The starting design was an antibody Fv that sat across the strands and adjoining loops of the molybdopterin synthase sulfur carrier subunit from Planctomycetia. All structures and binding effects described here were computed rather than measured, and may be mistaken.

Target sequence: MTLTVLLFARAKELVQRDAVSVILPPSATVGDLRSRLAAEFPQLSSLLGVCVIAVNHDFADDSRGLLPSDEIAVIPPVSGG

Starting design: VH: QVQLQESGPGLVKPSETLSLTCTVSGFISFLDRFHWVRQAPGKGLEWLGVIEPSGDTDYNTPFTSRLTISVDTSKNQFSLKLSSVTAADTAVYYCARGRKTALSHWGQGTLVTVSS VL: EIVLTQSPDFQSVTPKEKVTITCRASQSVEIFLHWYQQKPDQSPKLLIKHATQLASGIPSRFSGSGSGTDFTLTINSLEAEDAATYYCQQSYDTPWTFGQGTKLEIK

The two are predicted to dock like this:
Amino acid sequence: MTLTVLLFARAKELVQRDAVSVILPPSATVGDLRSRLAAEFPQLSSLLGVCVIAVNHDFADDSRGLLPSDEIAVIPPVSGG
Amino acid sequence: QVQLQESGPGLVKPSETLSLTCTVSGFISFLDRFHWVRQAPGKGLEWLGVIEPSGDTDYNTPFTSRLTISVDTSKNQFSLKLSSVTAADTAVYYCARGRKTALSHWGQGTLVTVSS
Amino acid sequence: EIVLTQSPDFQSVTPKEKVTITCRASQSVEIFLHWYQQKPDQSPKLLIKHATQLASGIPSRFSGSGSGTDFTLTINSLEAEDAATYYCQQSYDTPWTFGQGTKLEIK
């Protein structure tokens, strides 16, 4: 299944794109997505450990299953001032 | 349903600042991105820039020195200011909501004419 | 910046015919290519997102195909209401860009 992943803040800066696409098996989880993103975009790997993954406007833990129709985003922590 | 409406002066003098507001009715998500796109009479579409609810922006290269996009989440509004306008800035200006990187919802557009 | 070139610029068509519009990107945009319809004096309307996905409320006679650099919008049985200008748009990299447009008219 092909998933579209929105990138915000530092994740967007590191990849230089507003969104990326990744291919995962049909029963993949948020944890599988996190691992796949780290593998495909090595510049994100350290950041992904501190990012929250949002699925359909909810912050999701790594066990959450994914569907091709899901709206998925990588939300890094906000920099302190 | 999300609806967007542009507002602002339809006539702006050369060298002055074009200022527009987009009012969003309905729910604004932290995942939303809001865009400005313009279309000169009889011409194609030109992307101007985008803002996220956080205030983070990105502008099309020719506009980086003249364009400011801002957001006021308490009023469900985002705005555009384009300084030092010329006749070449005459266009219909659209605001649009970005979802899944597509421009899923568009305002009706507002014509701004730059003329003395 | 990524240039999108549409073909044809203009096409005069008969109702119920199949219409094909192409969009070529100057570099790969993967699947981040979208199609819009704009009727005279109206705002653009999203038809297809991510190359192939039909937007909500869009008739099934519209379809999209392609990935990378070559994309196609197809109208399988043209209706009179489909007379409009069609634009492709990429969201792969900033600045976002549109194709120059394809105008469809009814014979």

Numbering is sequential along each chain; binder residues are marked heavy or light, and unmarked residues belong to the target. Heavy Phe30 lay on a hydrophobic patch of Ala54, Phe59 and Ile75, while heavy Leu31 met Phe8, His57 and Glu71. Heavy Arg33 hydrogen-bonded to the backbone of Leu7 and Asp18, and light Phe32 covered Thr4, Ala19, Val20 and Ser21. Salt bridges joined heavy Glu52 and heavy Asp56 to Lys12, heavy Arg99 to Glu71, and light Glu30 to Arg17.

The first round combined heavy R33K with light E30I and ranked far lower than the parent sequence, meaning the best design so far. No reliable binding pose emerged. Lysine may have failed to reproduce arginine's backbone hydrogen bonds, and isoleucine could not form a salt bridge with Arg17.

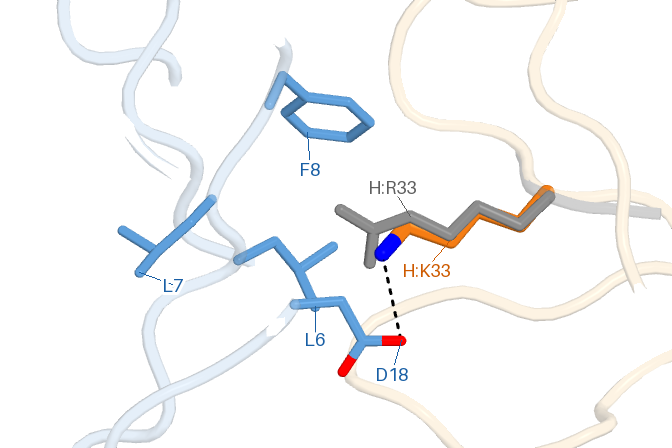
Heavy R33K near Leu7, Phe8 and Asp18, with the old side chain gray, the new one orange and target residues blue. These views use one predicted model apiece and draw its polar contacts as dashes; the text counts only contacts that most of the models share.

Heavy F30N, R33K and E52V together also gave a far poorer predicted binder. Its placement was uncertain, but the replacements removed the ring on the Phe59 patch, the arginine at the target backbone and a charge facing Lys12, any of which could have mattered.

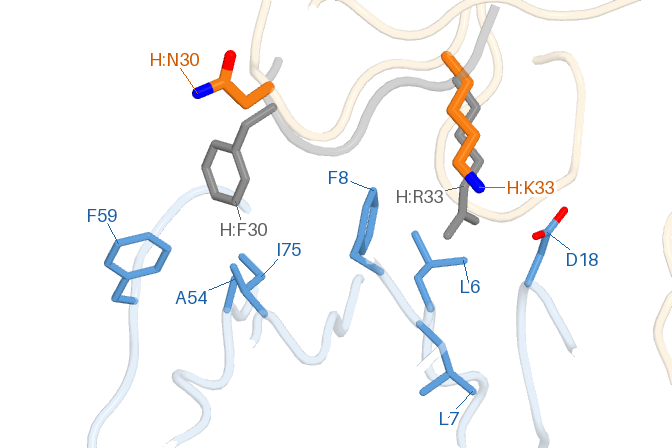
Heavy R33K and F30N with Leu7, Asp18, Phe59 and Ile75.

With heavy E52D and K100H, the design ranked higher and became the parent sequence. The shorter heavy Asp52 gave up the salt bridge to Lys12, but heavy Asp58 formed one instead. Heavy His100 exchanged a hydrogen bond to the Ser69 backbone for one to Glu71. Either rearrangement might have helped.

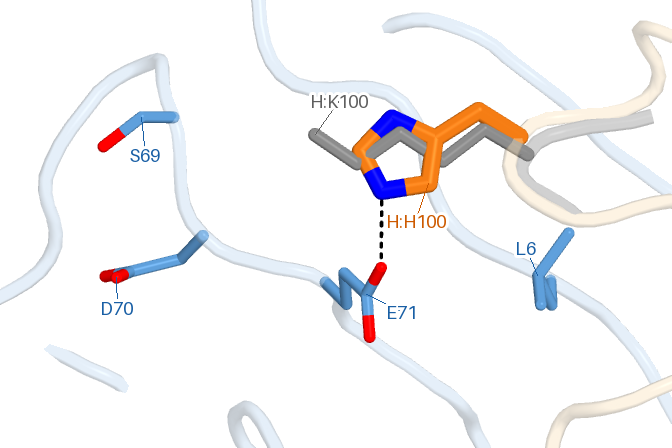
Heavy K100H beside Ser69 and Glu71.

Light D93G, made alone, ranked better and was kept. The aspartate had only grazed Gln16, and glycine made no lasting contact. Heavy Leu31 recovered packing against Phe8 and His57 that the preceding round had cost, so the benefit was plausibly indirect.

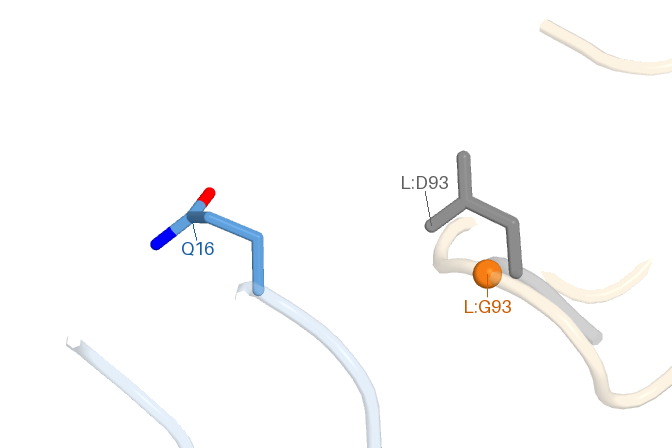
Light D93G near Gln16.

The next round, heavy L31I with light E30D and F32V, ranked lower. Heavy Ile31 additionally reached Ile75, but light Asp30 lost the Arg17 salt bridge and light Val32 retained only Ala19. Heavy Arg33 also lost its backbone hydrogen bonds. These losses probably outweighed the added packing.

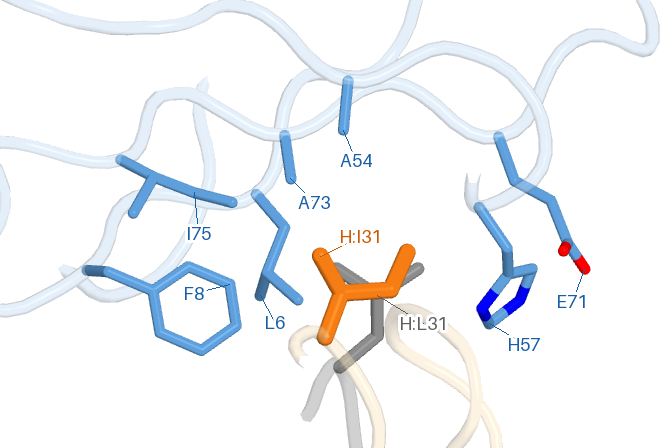
Heavy L31I among Phe8, His57 and Ile75.

Pairing light F32T with light Y92S produced a far poorer predicted binder, for which no dependable pose was found. The original rings had rested on the strand surface around Ala19 and on Arg17, respectively, and small polar side chains presumably could not cover the same area.

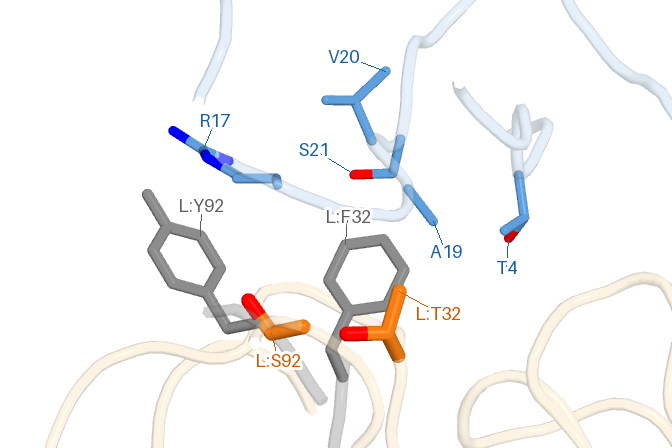
Light F32T and Y92S with Thr4, Arg17, Ala19 and Ser21.

Heavy L31Y, G98T and H100K ranked higher and were carried forward together. Heavy Tyr31 lay against Leu6 and Ala73 and both packed and made backbone hydrogen bonds at Ala54, Asn56, His57 and Glu71. A ring tipped with a hydroxyl suits such a mixture of nonpolar surface and accessible backbone, although its contribution was not isolated. The restored heavy Lys100 met Thr4, Glu71 and the Pro68 backbone, while heavy Thr98 made no persistent contact.

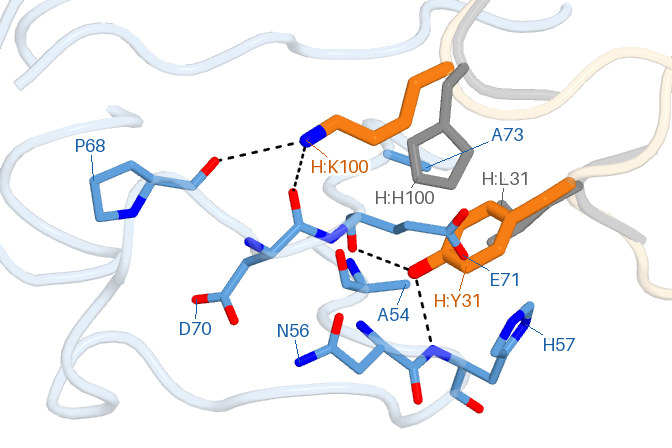
Heavy L31Y and H100K with Ala54, Asn56, His57, Pro68 and Glu71.

A round of heavy Y31L, heavy D52F and light E30F ranked far worse. Without a trustworthy pose, the cause remained open. Leucine had been tolerated earlier, so replacing the acids near Lys12 and Arg17 with bulky rings may have compounded the loss of the tyrosine.

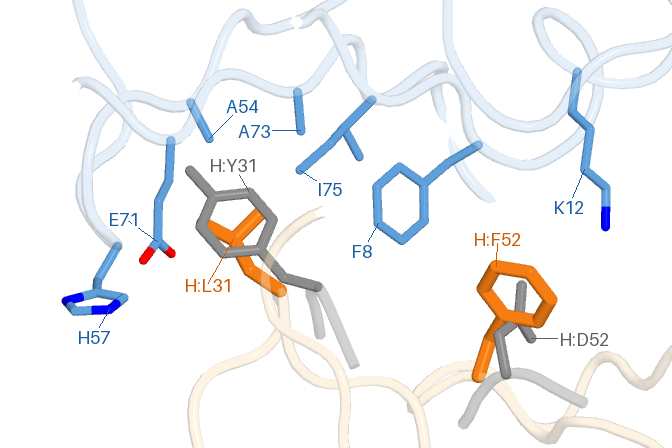
Heavy Y31L and D52F with Phe8, Lys12, His57 and Glu71.

Heavy R99H with light F32V likewise ranked far lower. Heavy position 99 made only marginal contact before and after, whereas light Val32 surrendered the ring's broad packing and merely brushed Arg17 and Ser21. Heavy Phe30 and heavy Tyr31 also lost some contacts, suggesting a disturbance across the interface.

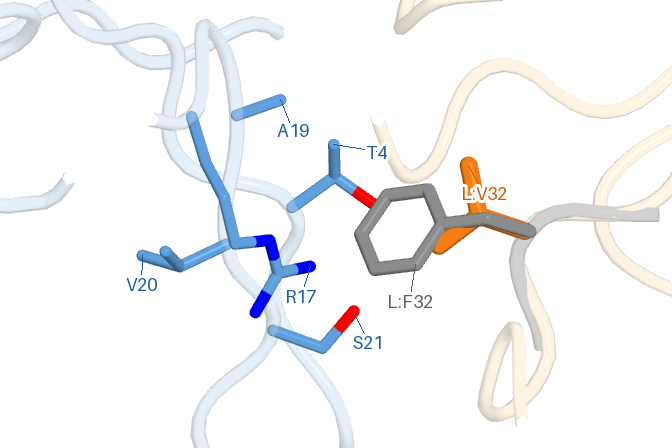
Light F32V facing Thr4, Arg17, Ala19, Val20 and Ser21.

Heavy K100S and light W96S yielded a better predicted binder, which became the parent sequence. Neither serine made much contact, although the lysine had packed against Thr4 and Glu71 and the tryptophan had skimmed Asp18. Elsewhere, heavy Arg33 gained a salt bridge to Asp18 and heavy Arg99 settled against His57. Removing bulk may have let these arginines sit more favorably.

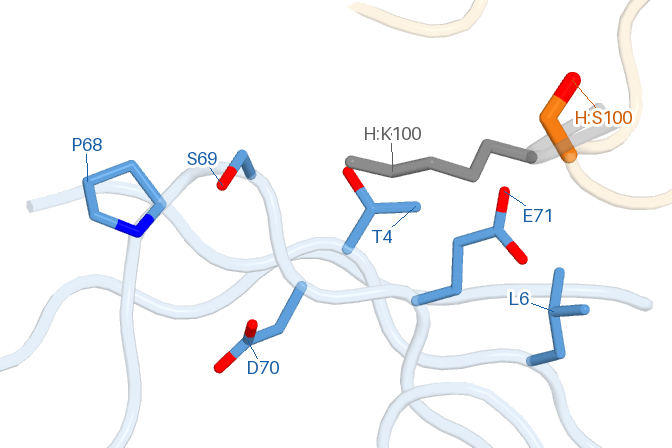
Heavy K100S near Thr4, Leu6, Pro68 and Glu71.

When heavy R33T accompanied light Y92F, the design ranked far worse. Light Phe92 still lay against Arg17, but heavy Thr33 lost the backbone hydrogen bonds and the Asp18 salt bridge, scarcely reaching Phe8. The heavy replacement therefore seemed the likelier cause.

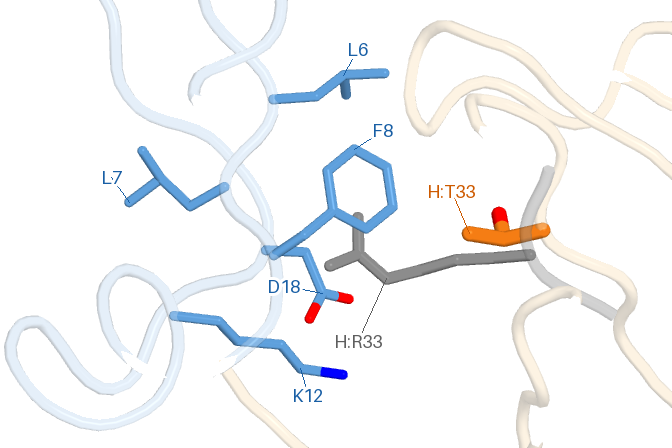
Heavy R33T beside Leu7, Phe8 and Asp18.

Light E30L and F32L ranked far lower as a pair. Light Leu30 could supply neither the salt bridge to Arg17 nor the hydrogen bond to Ser21, and light Leu32 packed only against Ala19. Hydrophobic character alone appeared insufficient on this partly polar surface.

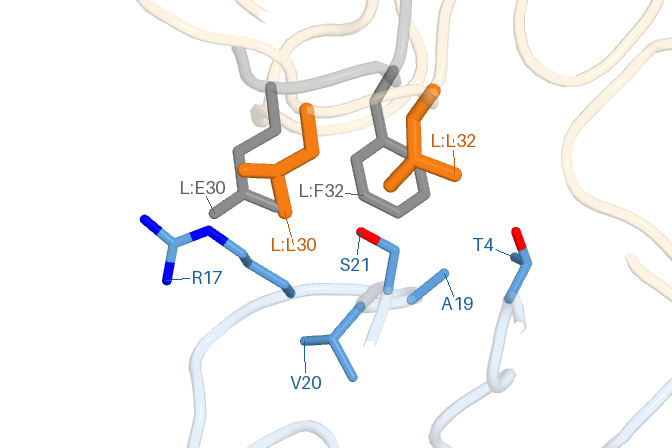
Light F32L and E30L with Arg17, Ala19 and Ser21.

Heavy F30Y, heavy D56Y and light Y92E made a poorer predicted binder. Heavy Tyr30 lost Ala54, and heavy Tyr56 traded the Lys12 salt bridge for packing against Ala9. Light Glu92 gained a salt bridge to Arg17, apparently without making up the difference.

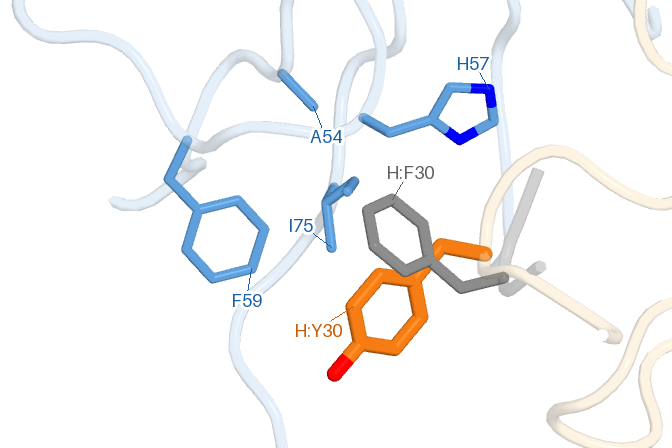
Heavy F30Y with Ala54, Phe59 and Ile75.

The combination of heavy F30W, heavy Y31F and light F32L ranked worse. Heavy Trp30 kept only Ile75, perhaps being too large for the patch. Heavy Phe31 lacked the backbone hydrogen bonds and packed less widely, and light Leu32 held only Thr4, so no single loss could be blamed.

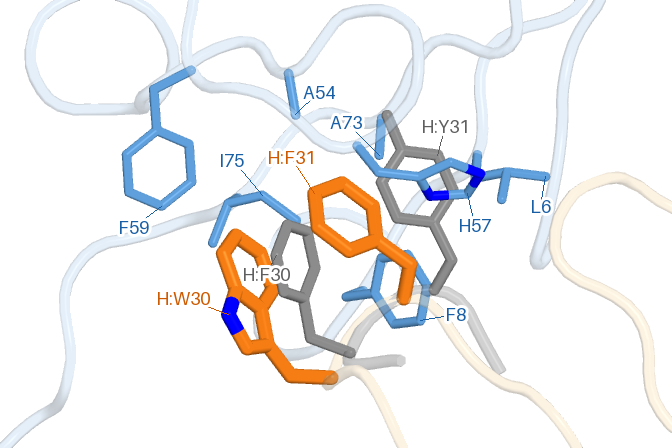
Heavy Y31F and F30W among Ala54, His57, Phe59 and Ile75.

Heavy Y31F, D52Y and A102G ranked about level with the parent sequence and were not adopted. Here heavy Phe31 preserved the tyrosine's packing without its hydrogen bonds, and heavy Gly102 had no stable contact. Heavy Tyr52 reached Lys12 and hydrogen-bonded to Asp18, while heavy Arg33 lost its backbone bonds. The new contacts may have offset the losses, or the hydroxyl at heavy position 31 may have mattered less than its ring.

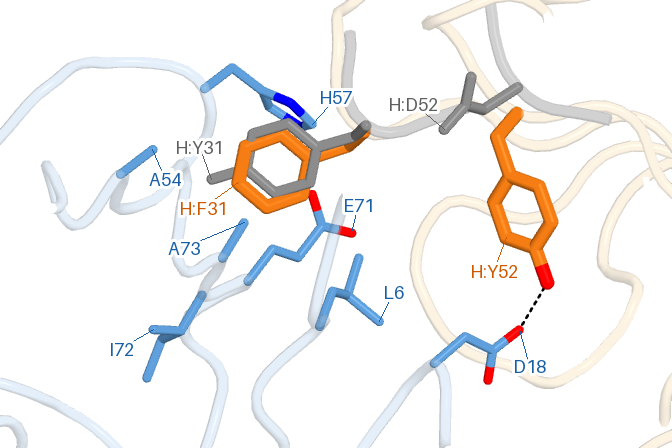
Heavy Y31F and D52Y with Asp18, Ala54, His57 and Glu71.

On its own, heavy R33V ranked lower. Valine still packed against Phe8 but made none of the polar contacts with Leu7 and Asp18, and heavy Tyr31 lost its bonds to Ala54 and Glu71. This round isolated the value of the arginine, which probably lay in its reach, charge and hydrogen-bond donors.

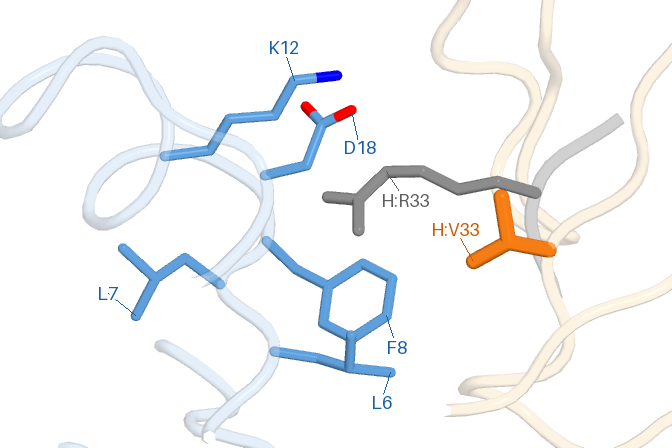
Heavy R33V near Leu7, Phe8 and Asp18.

Introducing heavy Y31K, S100G and T101S gave a poorer predicted binder. Heavy Lys31 formed backbone hydrogen bonds and a salt bridge to Glu71, yet packed only against Ala73. Since the other replaced positions touched the target faintly before and after, polar bonds seemed an inadequate substitute for the ring.

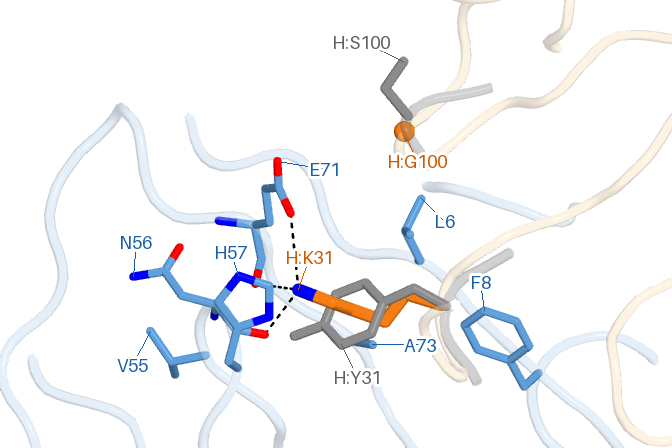
Heavy Y31K and S100G with Leu6, Asn56, Glu71 and Ala73.

Heavy S29Y together with light F32V ranked far worse. Heavy Tyr29 leaned on His57 where serine had hydrogen-bonded to it, light Val32 again left the strand surface largely uncovered, and heavy Tyr31 lost backbone bonds to Ala54 and Glu71. The missing light-chain ring was a likely contributor.

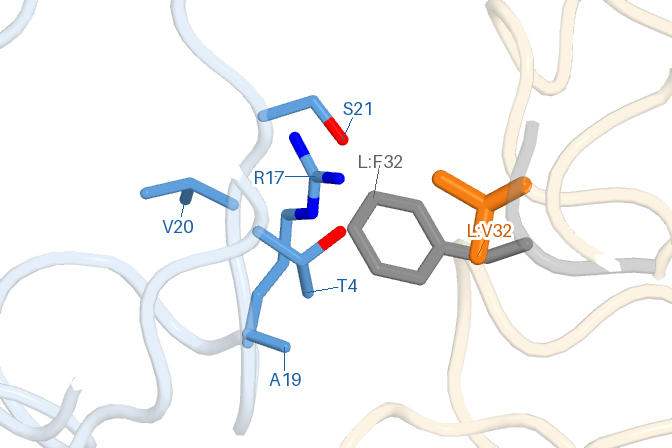
Light F32V opposite Thr4, Arg17, Ala19, Val20 and Ser21.

The best design overall came from the tenth round and ranked far higher than the start, with a confidently predicted interface. It carried heavy L31Y, E52D, G98T and K100S, and light D93G and W96S.

Final design: VH: QVQLQESGPGLVKPSETLSLTCTVSGFISFYDRFHWVRQAPGKGLEWLGVIDPSGDTDYNTPFTSRLTISVDTSKNQFSLKLSSVTAADTAVYYCARTRSTALSHWGQGTLVTVSS VL: EIVLTQSPDFQSVTPKEKVTITCRASQSVEIFLHWYQQKPDQSPKLLIKHATQLASGIPSRFSGSGSGTDFTLTINSLEAEDAATYYCQQSYGTPSTFGQGTKLEIK

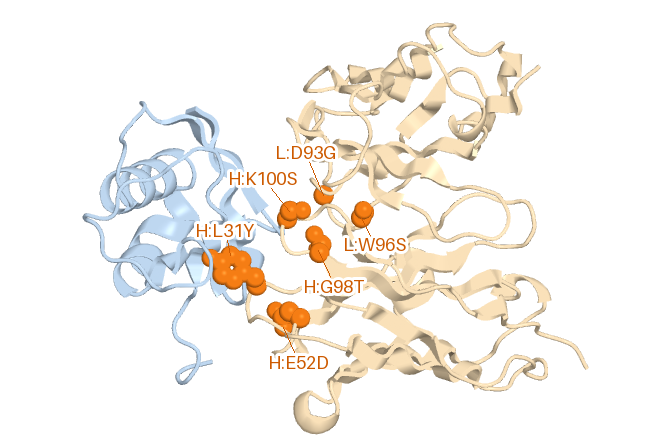
The whole final complex, with the target pale blue, the binder pale orange and side chains that differ from the start as orange spheres.

Taken together, the predictions favored an interface carried by aromatic rings and a well-placed arginine. Heavy position 31 was best served by a ring lying among Leu6, Ala54, His57 and Ala73, with tyrosine adding backbone hydrogen bonds, although phenylalanine held level in one combination. Heavy position 33 favored arginine, which engaged Leu7, Phe8 and Asp18. Phenylalanine was preferred at heavy position 30, on the Phe59 patch, and at light position 32, across Thr4 and Ala19 to Ser21, though neither was replaced alone.

Around this core, the predictions favored acids facing the target's basic residues, with heavy Asp56 and heavy Asp58 at Lys12 and light Glu30 at Arg17. Small residues suited heavy position 100 and light positions 93 and 96, where little direct contact seemed necessary. The changes to avoid, judging mostly from combined replacements, were shortening heavy Arg33, exchanging the central rings for aliphatic or small polar side chains, and putting a hydrophobic residue in place of light Glu30.